Editing a minibinder against an archaeal GINS subunit domain-containing protein

Target sequence: MGDRVLGPYRQGQEVELPFWITAHLVGMGYAKFKDEDQLTTKSLSTTHYKESLPGSRDLPKLPKSFYFQLRRLLKDLKSQEAKDRAMGRELDKALGLARDIVGIRIRKIANLAASGEHPAELTSNLTAEEVALFEKVRKQVDSWRKEILGRDSDR

Starting minibinder: SFSEEDYELARKDAREALSKGENIEAKGKVSFSGKISMEALEKYIERLIKIGEIEQKEYEESN

Predicted starting complex, target first:
């Protein structure tokens, strides 16, 4: 029961709220996102570099809100392009980086999920969305292994 | 004040976040614009948090 205590809030006060609520309030005009949470095309370039390091299987830690902020960035750039065609180059760059990052992360997550035992520290750098993906892949791989090897498990 | 249409939008937003795999309890920072009284906004936010909890439970049951 009522263990949550909110406020009192003040105009201009910085408050931490669930992401979906922040987006809802911003869309209604009652709040503004803080710049420190915003992704930019520049920050995507940095993320892309870290993910793309040759031979790396590491999953660099992403902000908890990474995919939320990525969708927000792309939506904002599409809106800006609609008003100014010169922004098309910026949008194209962000889309390319996003596709590369997502593809690289998917491969790393799938490989981790398929490898069998995976300590919690190996998944600690995943966002909640990525943990969900990881678990779905892991379950399918485990089920397949049991289907194939279960008939020979008497050894 | 906040209408039933505002609450229906909030339910839609919560469901959309859940369908995309967002951790609905993960938090980010915002600052308030001051367009309405802070008391009204605080009450609205309290109700939104409860809406998110309800939608989370329904999502998990449908899982």
């Amino acid at each position: 029961m009522g263990d949550r205590v909110l406020g009192p809030y003040r105009q201009g006060q910085e408050v931490e709220l669930p992401f979906w609520i922040t987006a809802h309030l911003v869309g209604m005009g009652y709040a503004k996102f803080k710049d420190e949470d915003q992704l930019t095309t520049k920050s995507l370039s940095t993320t892309h570099y870290k993910e793309s390091l040759p031979g790396s299987r590491d999953l660099p830690k992403l902000p908890k809100s990474f995919y939320f902020q990525l969708r927000r960035l792309l939506k904002d750039l599409k809106s800006q392009e609609a008003k100014d065609r010169a922004m098309g180059r910026e949008l194209d760059k962000a889309l390319g980086l996003a596709r590369d990052i997502v593809g690289i992360r998917i491969r790393k997550i799938a490989n981790l999920a398929a490898s069998g035992e995976h300590p919690a520290e190996l998944t600690s750098n995943l966002t909640a969305e990525e943990v969900a993906l990881f678990e779905k892949v892991r379950k399918q791989v485990d089920s397949w292994r049991k289907e194939i090897l279960g008939r020979d498990s008497d050894r | 004040s906040f209408s039933e249409e505002d609450y229906e939008l909030a339910r839609k937003d919560a469901r959309e976040a859940l369908s995309k795999g967002e951790n609905i309890e993960a938090k980010g920072k915002v600052s308030f614009s001051g367009k309405i009284s802070m008391e009204a906004l605080e009450k609205y936010i309290e109700r939104l948090i409860k809406i998110g909890e309800i939608e989370q439970k329904e999502y998990e049951e449908s899982n």

All structures and outcomes here are model predictions, and none has been checked by experiment.

1. The parent sequence, meaning the best design so far, is initially the starting minibinder. In its second helix, Y44 hydrogen-bonds to target H24 and touches L25 and M28, while L48 rests against target W20, I21 and H24. If Y44H+L48F were the only difference, would predicted binding remain the same? No, it would decrease. F48 keeps the leucine's partners, but H44 makes no lasting contact. The shorter ring may not reach, though neither edit is tried alone.

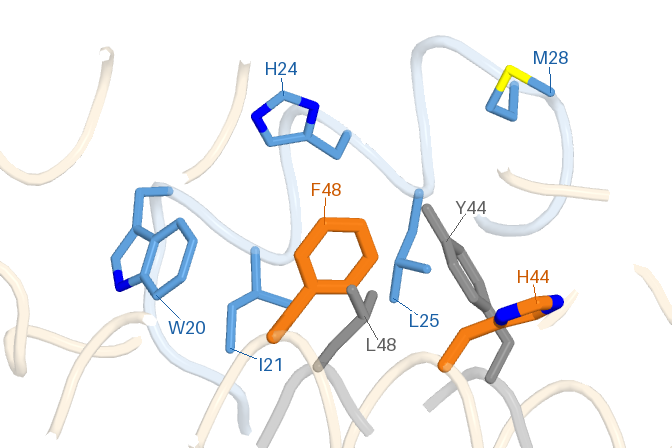
Y44H+L48F beside target W20, I21, H24, L25 and M28, with old side chains gray, new ones orange and target residues blue. Dashes in these pictures mark polar contacts in a single prediction; a bond that most other predictions lack is treated as absent in the text.

2. Binder loop residue A26 touches target F19 and shares a backbone hydrogen bond with it; terminal N63 has no steady partner. True or false: A26D+N63P favors predicted binding? True, and both edits enter the parent sequence. D26 keeps the same contacts, P63 makes none, and binder D13 and A17 now meet target W20. The first helix may sit better, but the credit cannot be divided.

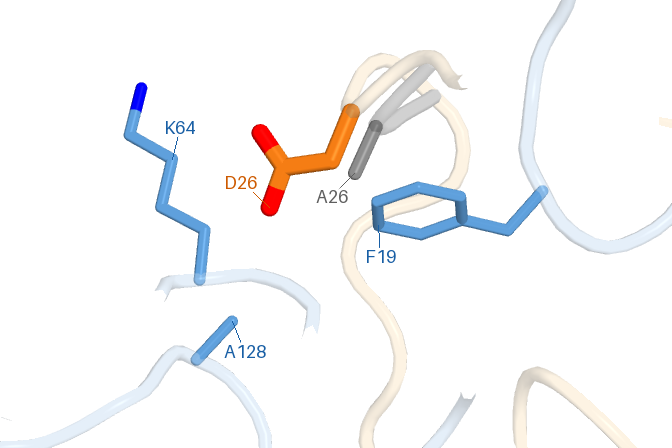
A26D with target F19, K64 and A128.

3. Binder L9, in the first helix, leans on target H24, and loop residue K35 on target Y30. Does L9V+K35P make the binder bind better in the model? No, binding stays about the same, so the parent sequence stands. V9 still reaches H24, while P35 lets go of Y30, suggesting that this lysine contact is dispensable.

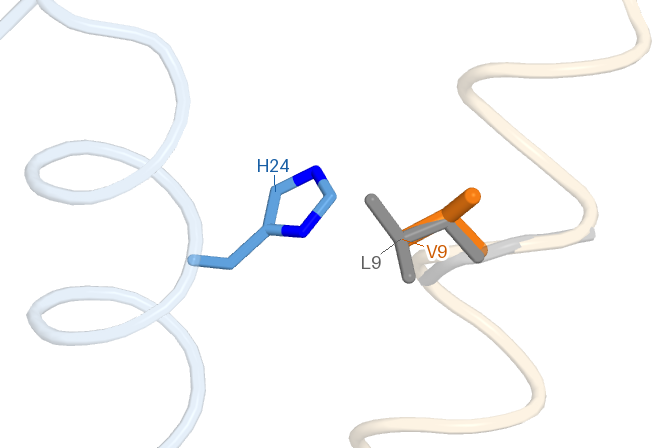
L9V with target H24.

4. Binder A17, in the first helix, lies against target W20, and loop residue N23 grazes target A128. Would predicted binding hold steady with A17M+N23H? No, it would fall sharply. M17 touches both F19 and W20, H23 has no steady partner, and binder D13 loses W20. Methionine may crowd a space suited to alanine, although the histidine could also contribute.

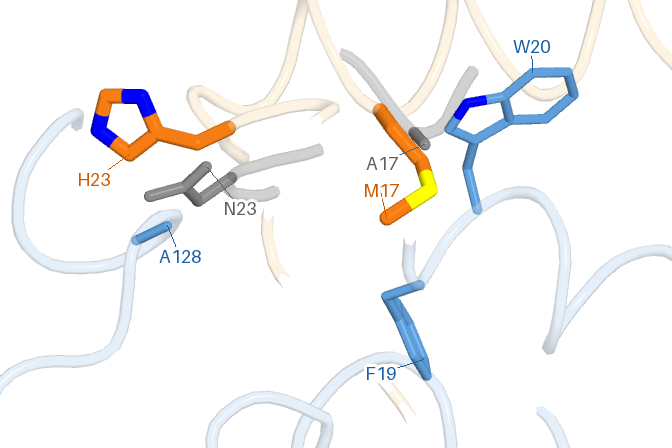
A17M+N23H with target F19, W20 and A128.

5. Binder A14, also in the first helix, touches target W20. On the binder's strand, F32 nestles against target Y9, V15 and L17 and makes a backbone hydrogen bond with G12. True or false: A14P+F32H favors predicted binding? False; it strongly disfavors it. P14 still touches W20, but H32 trades all those contacts for a hydrogen bond to target Q11. Both a helix-disrupting proline and a polar ring in a hydrophobic site are plausible causes.

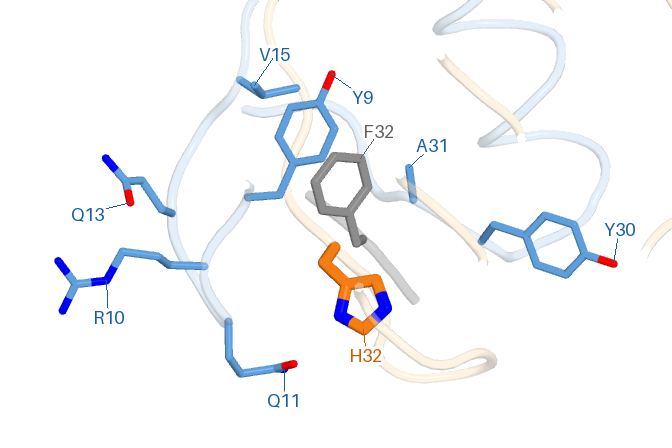
F32H with target Y9, R10, Q11, Q13, V15, Y30 and A31.

6. Binder G28 pairs its strand backbone with target L17. Does G28A improve predicted binding? Yes, binding goes up, and the edit joins the parent sequence. A28 keeps the hydrogen bond and adds contact with target F19, as does binder E22. The methyl group probably fills a small gap, and it may also steady the strand by limiting backbone freedom.

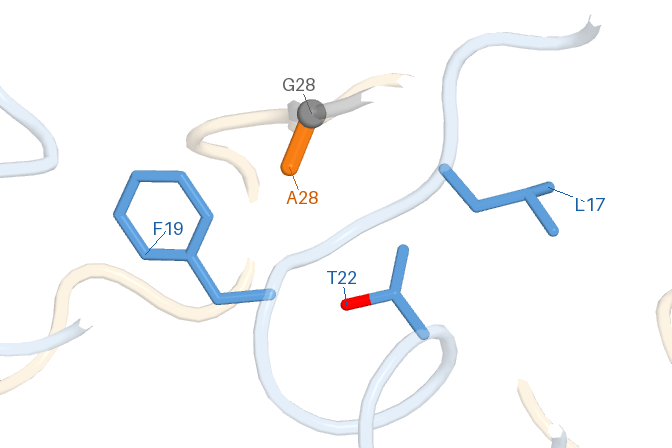
G28A with target L17, F19 and T22.

7. Binder K20, at the end of the first helix, lies against target R71. If K20R were the only change, would predicted binding remain the same? No, it would increase, and the edit is carried forward. R20 still rests on R71 despite their like charges, and binder E22 loses its salt bridge to R71. The contacts do not explain the gain, although the flat ends of two arginines can stack.

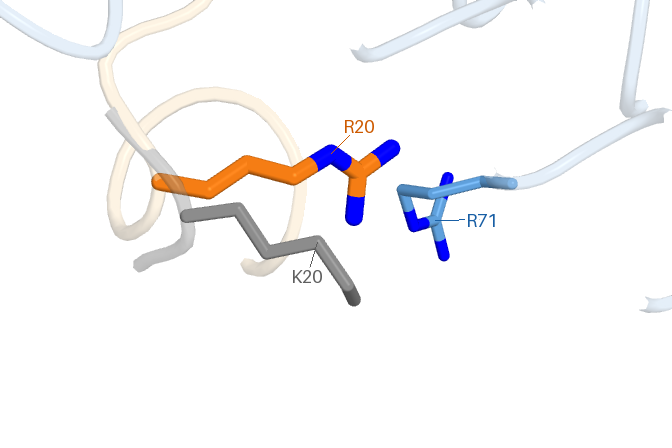
K20R with target R71.

8. Binder R20 now touches target R71, and binder A28 touches target F19 while bonding to the backbone of L17. True or false: R20Y+A28F favors predicted binding? False; it is essentially unaffected, and neither edit is kept. Y20 stays on R71, while F28 keeps the alanine's contacts and reaches target F33, D37, S65 and Q69. Binder K29, however, loses its backbone bond to target K34, so gains and losses may cancel.

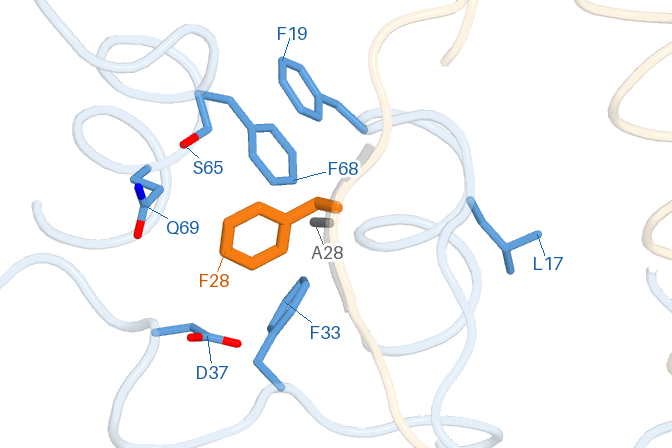
A28F with target L17, F19, F33, D37, S65, F68 and Q69.

9. Binder loop residue G21 makes a backbone hydrogen bond with target E129. Does G21N strengthen binding in the model? No, it binds worse. N21 touches target A132 and gives up that bond. Glycine may allow a turn or a close approach that a side chain hinders.

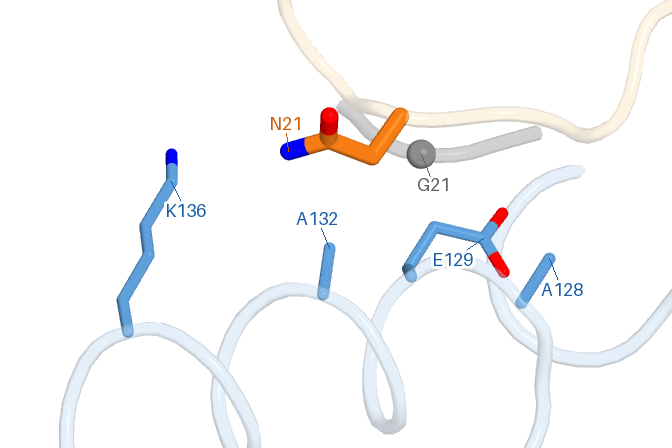
G21N with target A128, E129, A132 and K136.

10. On the binder's strand, K27 lies across target E16, L17 and P18. Would predicted binding remain the same with K27L? Yes, roughly, and the parent sequence stays. L27 covers the same residues, so the lysine's carbon chain probably matters more than its charge. The bond from binder G21 to target E129 also disappears, suggesting that this bond alone does not explain the preference for glycine.

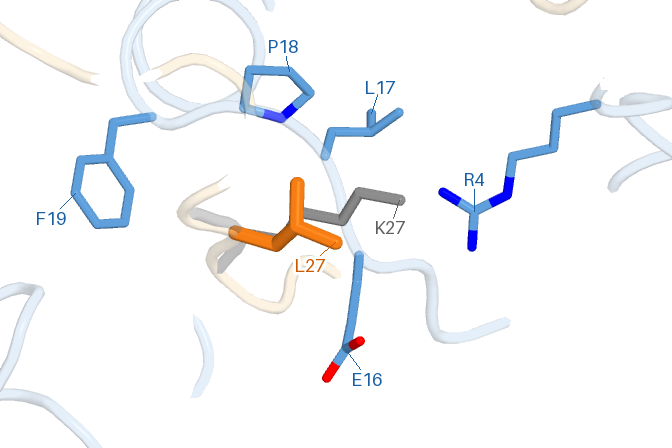
K27L with target R4, E16, L17, P18 and F19.

11. Binder loop residue E22 touches target F19 near the like-charged E129, and E42, in the second helix, rests on target P8 and Y9. True or false: E22D+E42D favors predicted binding? False; it greatly weakens it. D22 loses F19 but stays near E129, whereas D42 keeps its partners and hydrogen-bonds to the Y9 backbone. Shortening residue 22 looks the likelier cause, since it removes packing while leaving the repulsion, but it is not tried alone.

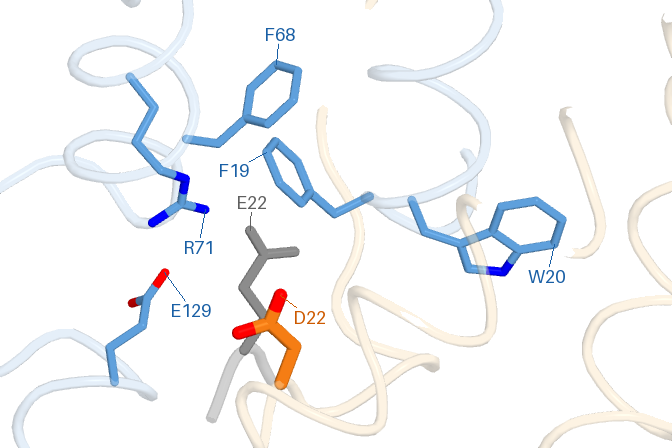
E22D with target F19, W20, F68, R71 and E129.

12. Binder R20 sits against the positively charged target R71. Does reversing its charge with R20E improve predicted binding? No, it binds far worse. E20 forms no salt bridge or other lasting contact, and binder D13 and A17 both lose target W20. Lysine, arginine and tyrosine all lay against R71, so packing here may count for more than opposite charge.

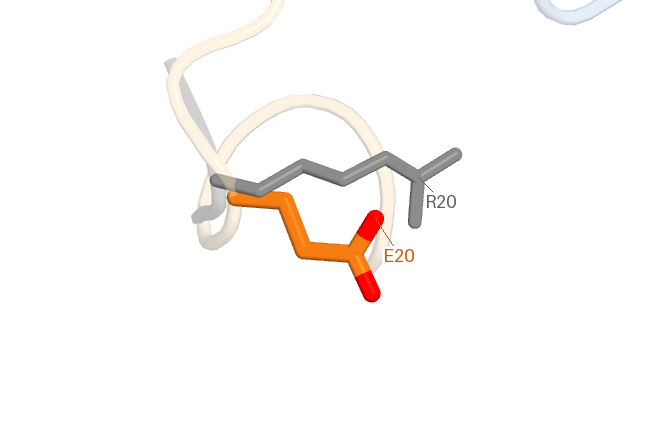
R20E, with the old binder laid onto the new pose and no target residue near enough to draw.

13. Binder N23 only brushes target A128, while binder K27 covers target E16, L17 and P18. If N23S+K27F were the only difference, would predicted binding remain the same? Yes, about the same, so neither is adopted. S23 grazes target F19 and A128, and F27 adds target M1 and R4 to the lysine's partners. These extra contacts may be too peripheral to help.

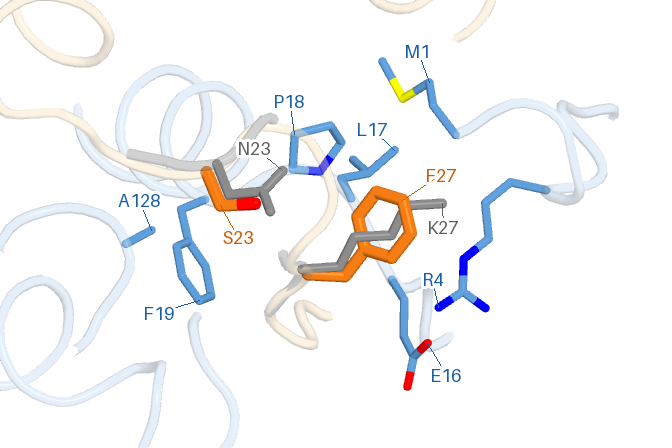
N23S+K27F with target M1, R4, E16, L17, P18, F19 and A128.

14. Binder E46, in the second helix, has no steady contact with the target. True or false: E46W favors predicted binding? False; it makes little difference and is left out. W46 just brushes target L6, probably burying too little of its large ring to matter.

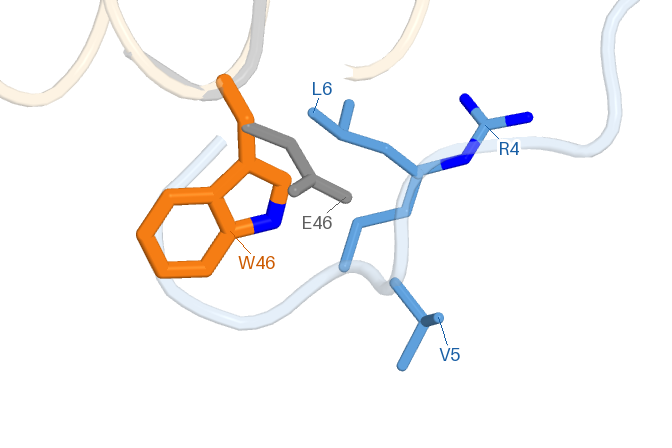
E46W with target R4, V5 and L6.

15. Binder A17 touches target W20, and binder A28 touches target F19 and bonds to the L17 backbone. Does A17R+A28V improve binding in the model? No, it binds much worse. R17 stays on W20 and V28 adds target T22, F33 and K64, but binder D6, L9 and D13 lose target M28, H24 and W20, respectively. As with methionine, bulk at 17 may displace the first helix, though the branched valine could share the blame.

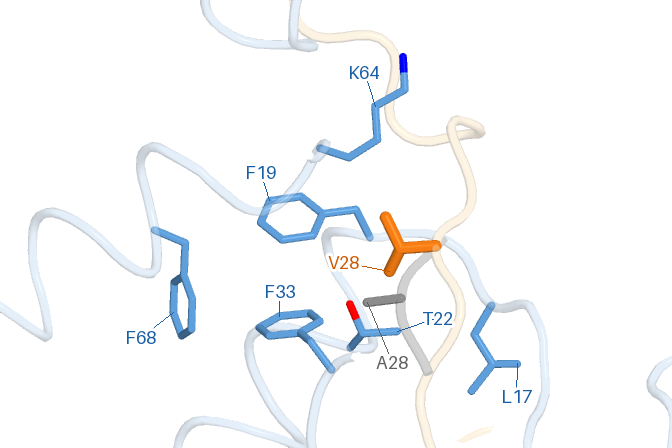
A28V with target L17, F19, T22, F33, K64 and F68.

16. Binder E42 rests on target P8 and Y9. Would predicted binding be unchanged by E42I alone? Yes, more or less, and the parent sequence is retained. I42 touches only Y9. An acid seems unnecessary here, which adds to the suspicion that E22D drove the earlier drop.

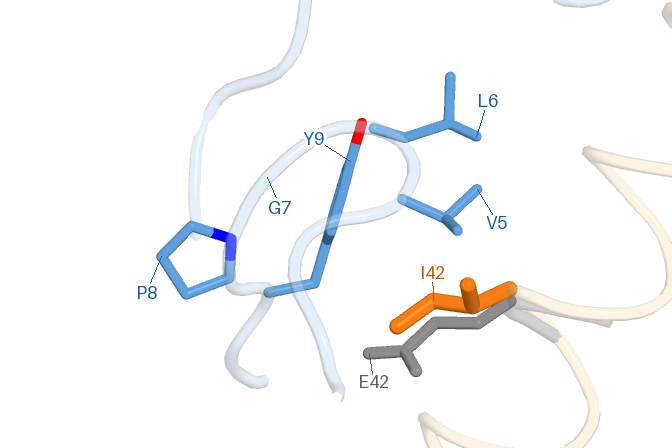
E42I with target V5, L6, G7, P8 and Y9.

17. Binder M38, early in the second helix, touches target Y9 and R10. True or false: M38R favors predicted binding? False; it stays about level, and the edit is not kept. R38 holds on to Y9 but loses R10. The site is probably exposed enough to accept either long side chain.

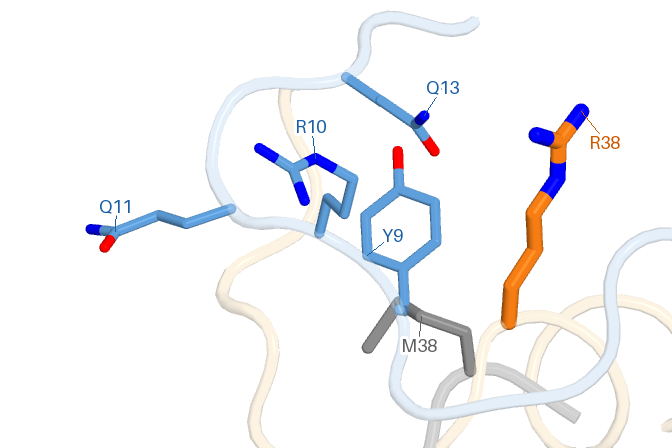
M38R with target Y9, R10, Q11 and Q13.

18. Binder G21 bonds to the backbone of target E129, while binder D26 touches target F19 and bonds to its backbone. Does G21N+D26E improve predicted binding? No, it binds far worse. N21 again swaps E129 for A132, and E26 keeps F19 while reaching target K64. The drop exceeds that for G21N alone, so the longer acid probably adds harm, though its contacts do not show why.

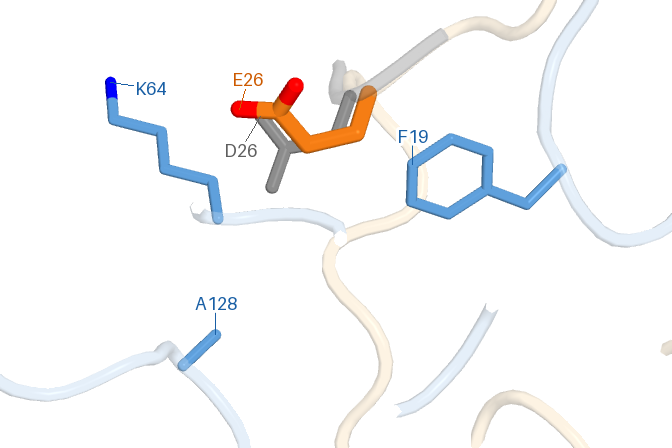
D26E with target F19, K64 and A128.

The best design carries K20R+A26D+G28A+N63P. It is predicted to bind far better than the starting minibinder, with a confidently modelled interface.

Final sequence: SFSEEDYELARKDAREALSRGENIEDKAKVSFSGKISMEALEKYIERLIKIGEIEQKEYEESP

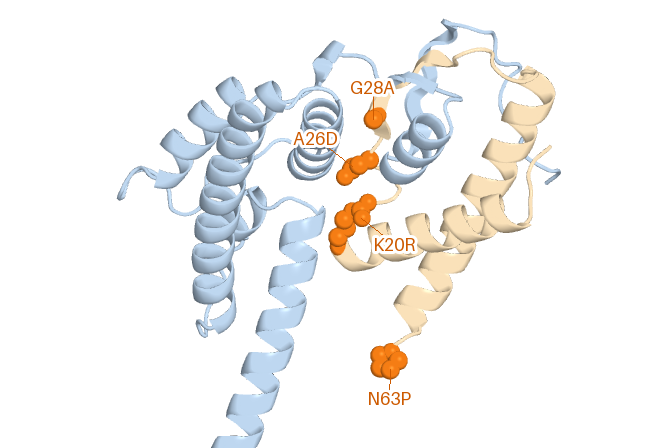
The final complex, with the target pale blue, the binder pale orange and the side chains that differ from the start as orange spheres.

The predictions favor a binder strand whose backbone pairs with target L17, V15, K32 and G12 through positions 28 to 32, supported by helices covering target W20, H24 and M28. Alanine is preferred to glycine at binder position 28, beside target F19, with no sign that more bulk helps. The clearest other preferences are arginine at binder position 20, against target R71, and glycine at 21.

Evidence from paired edits is less certain, but it favors keeping binder F32 against target Y9 and V15, Y44 and L48 around target H24, small alanines at 14 and 17 against target W20, and E22 and D26 beside target F19. Binder positions 27, 38, 42 and 46 tolerate quite different side chains. The predictions argue against glutamate at 20 and asparagine at 21 and, more tentatively, against bulk at 17, proline at 14, histidine at 32 or 44, and changing the length of the acids at 22 and 26.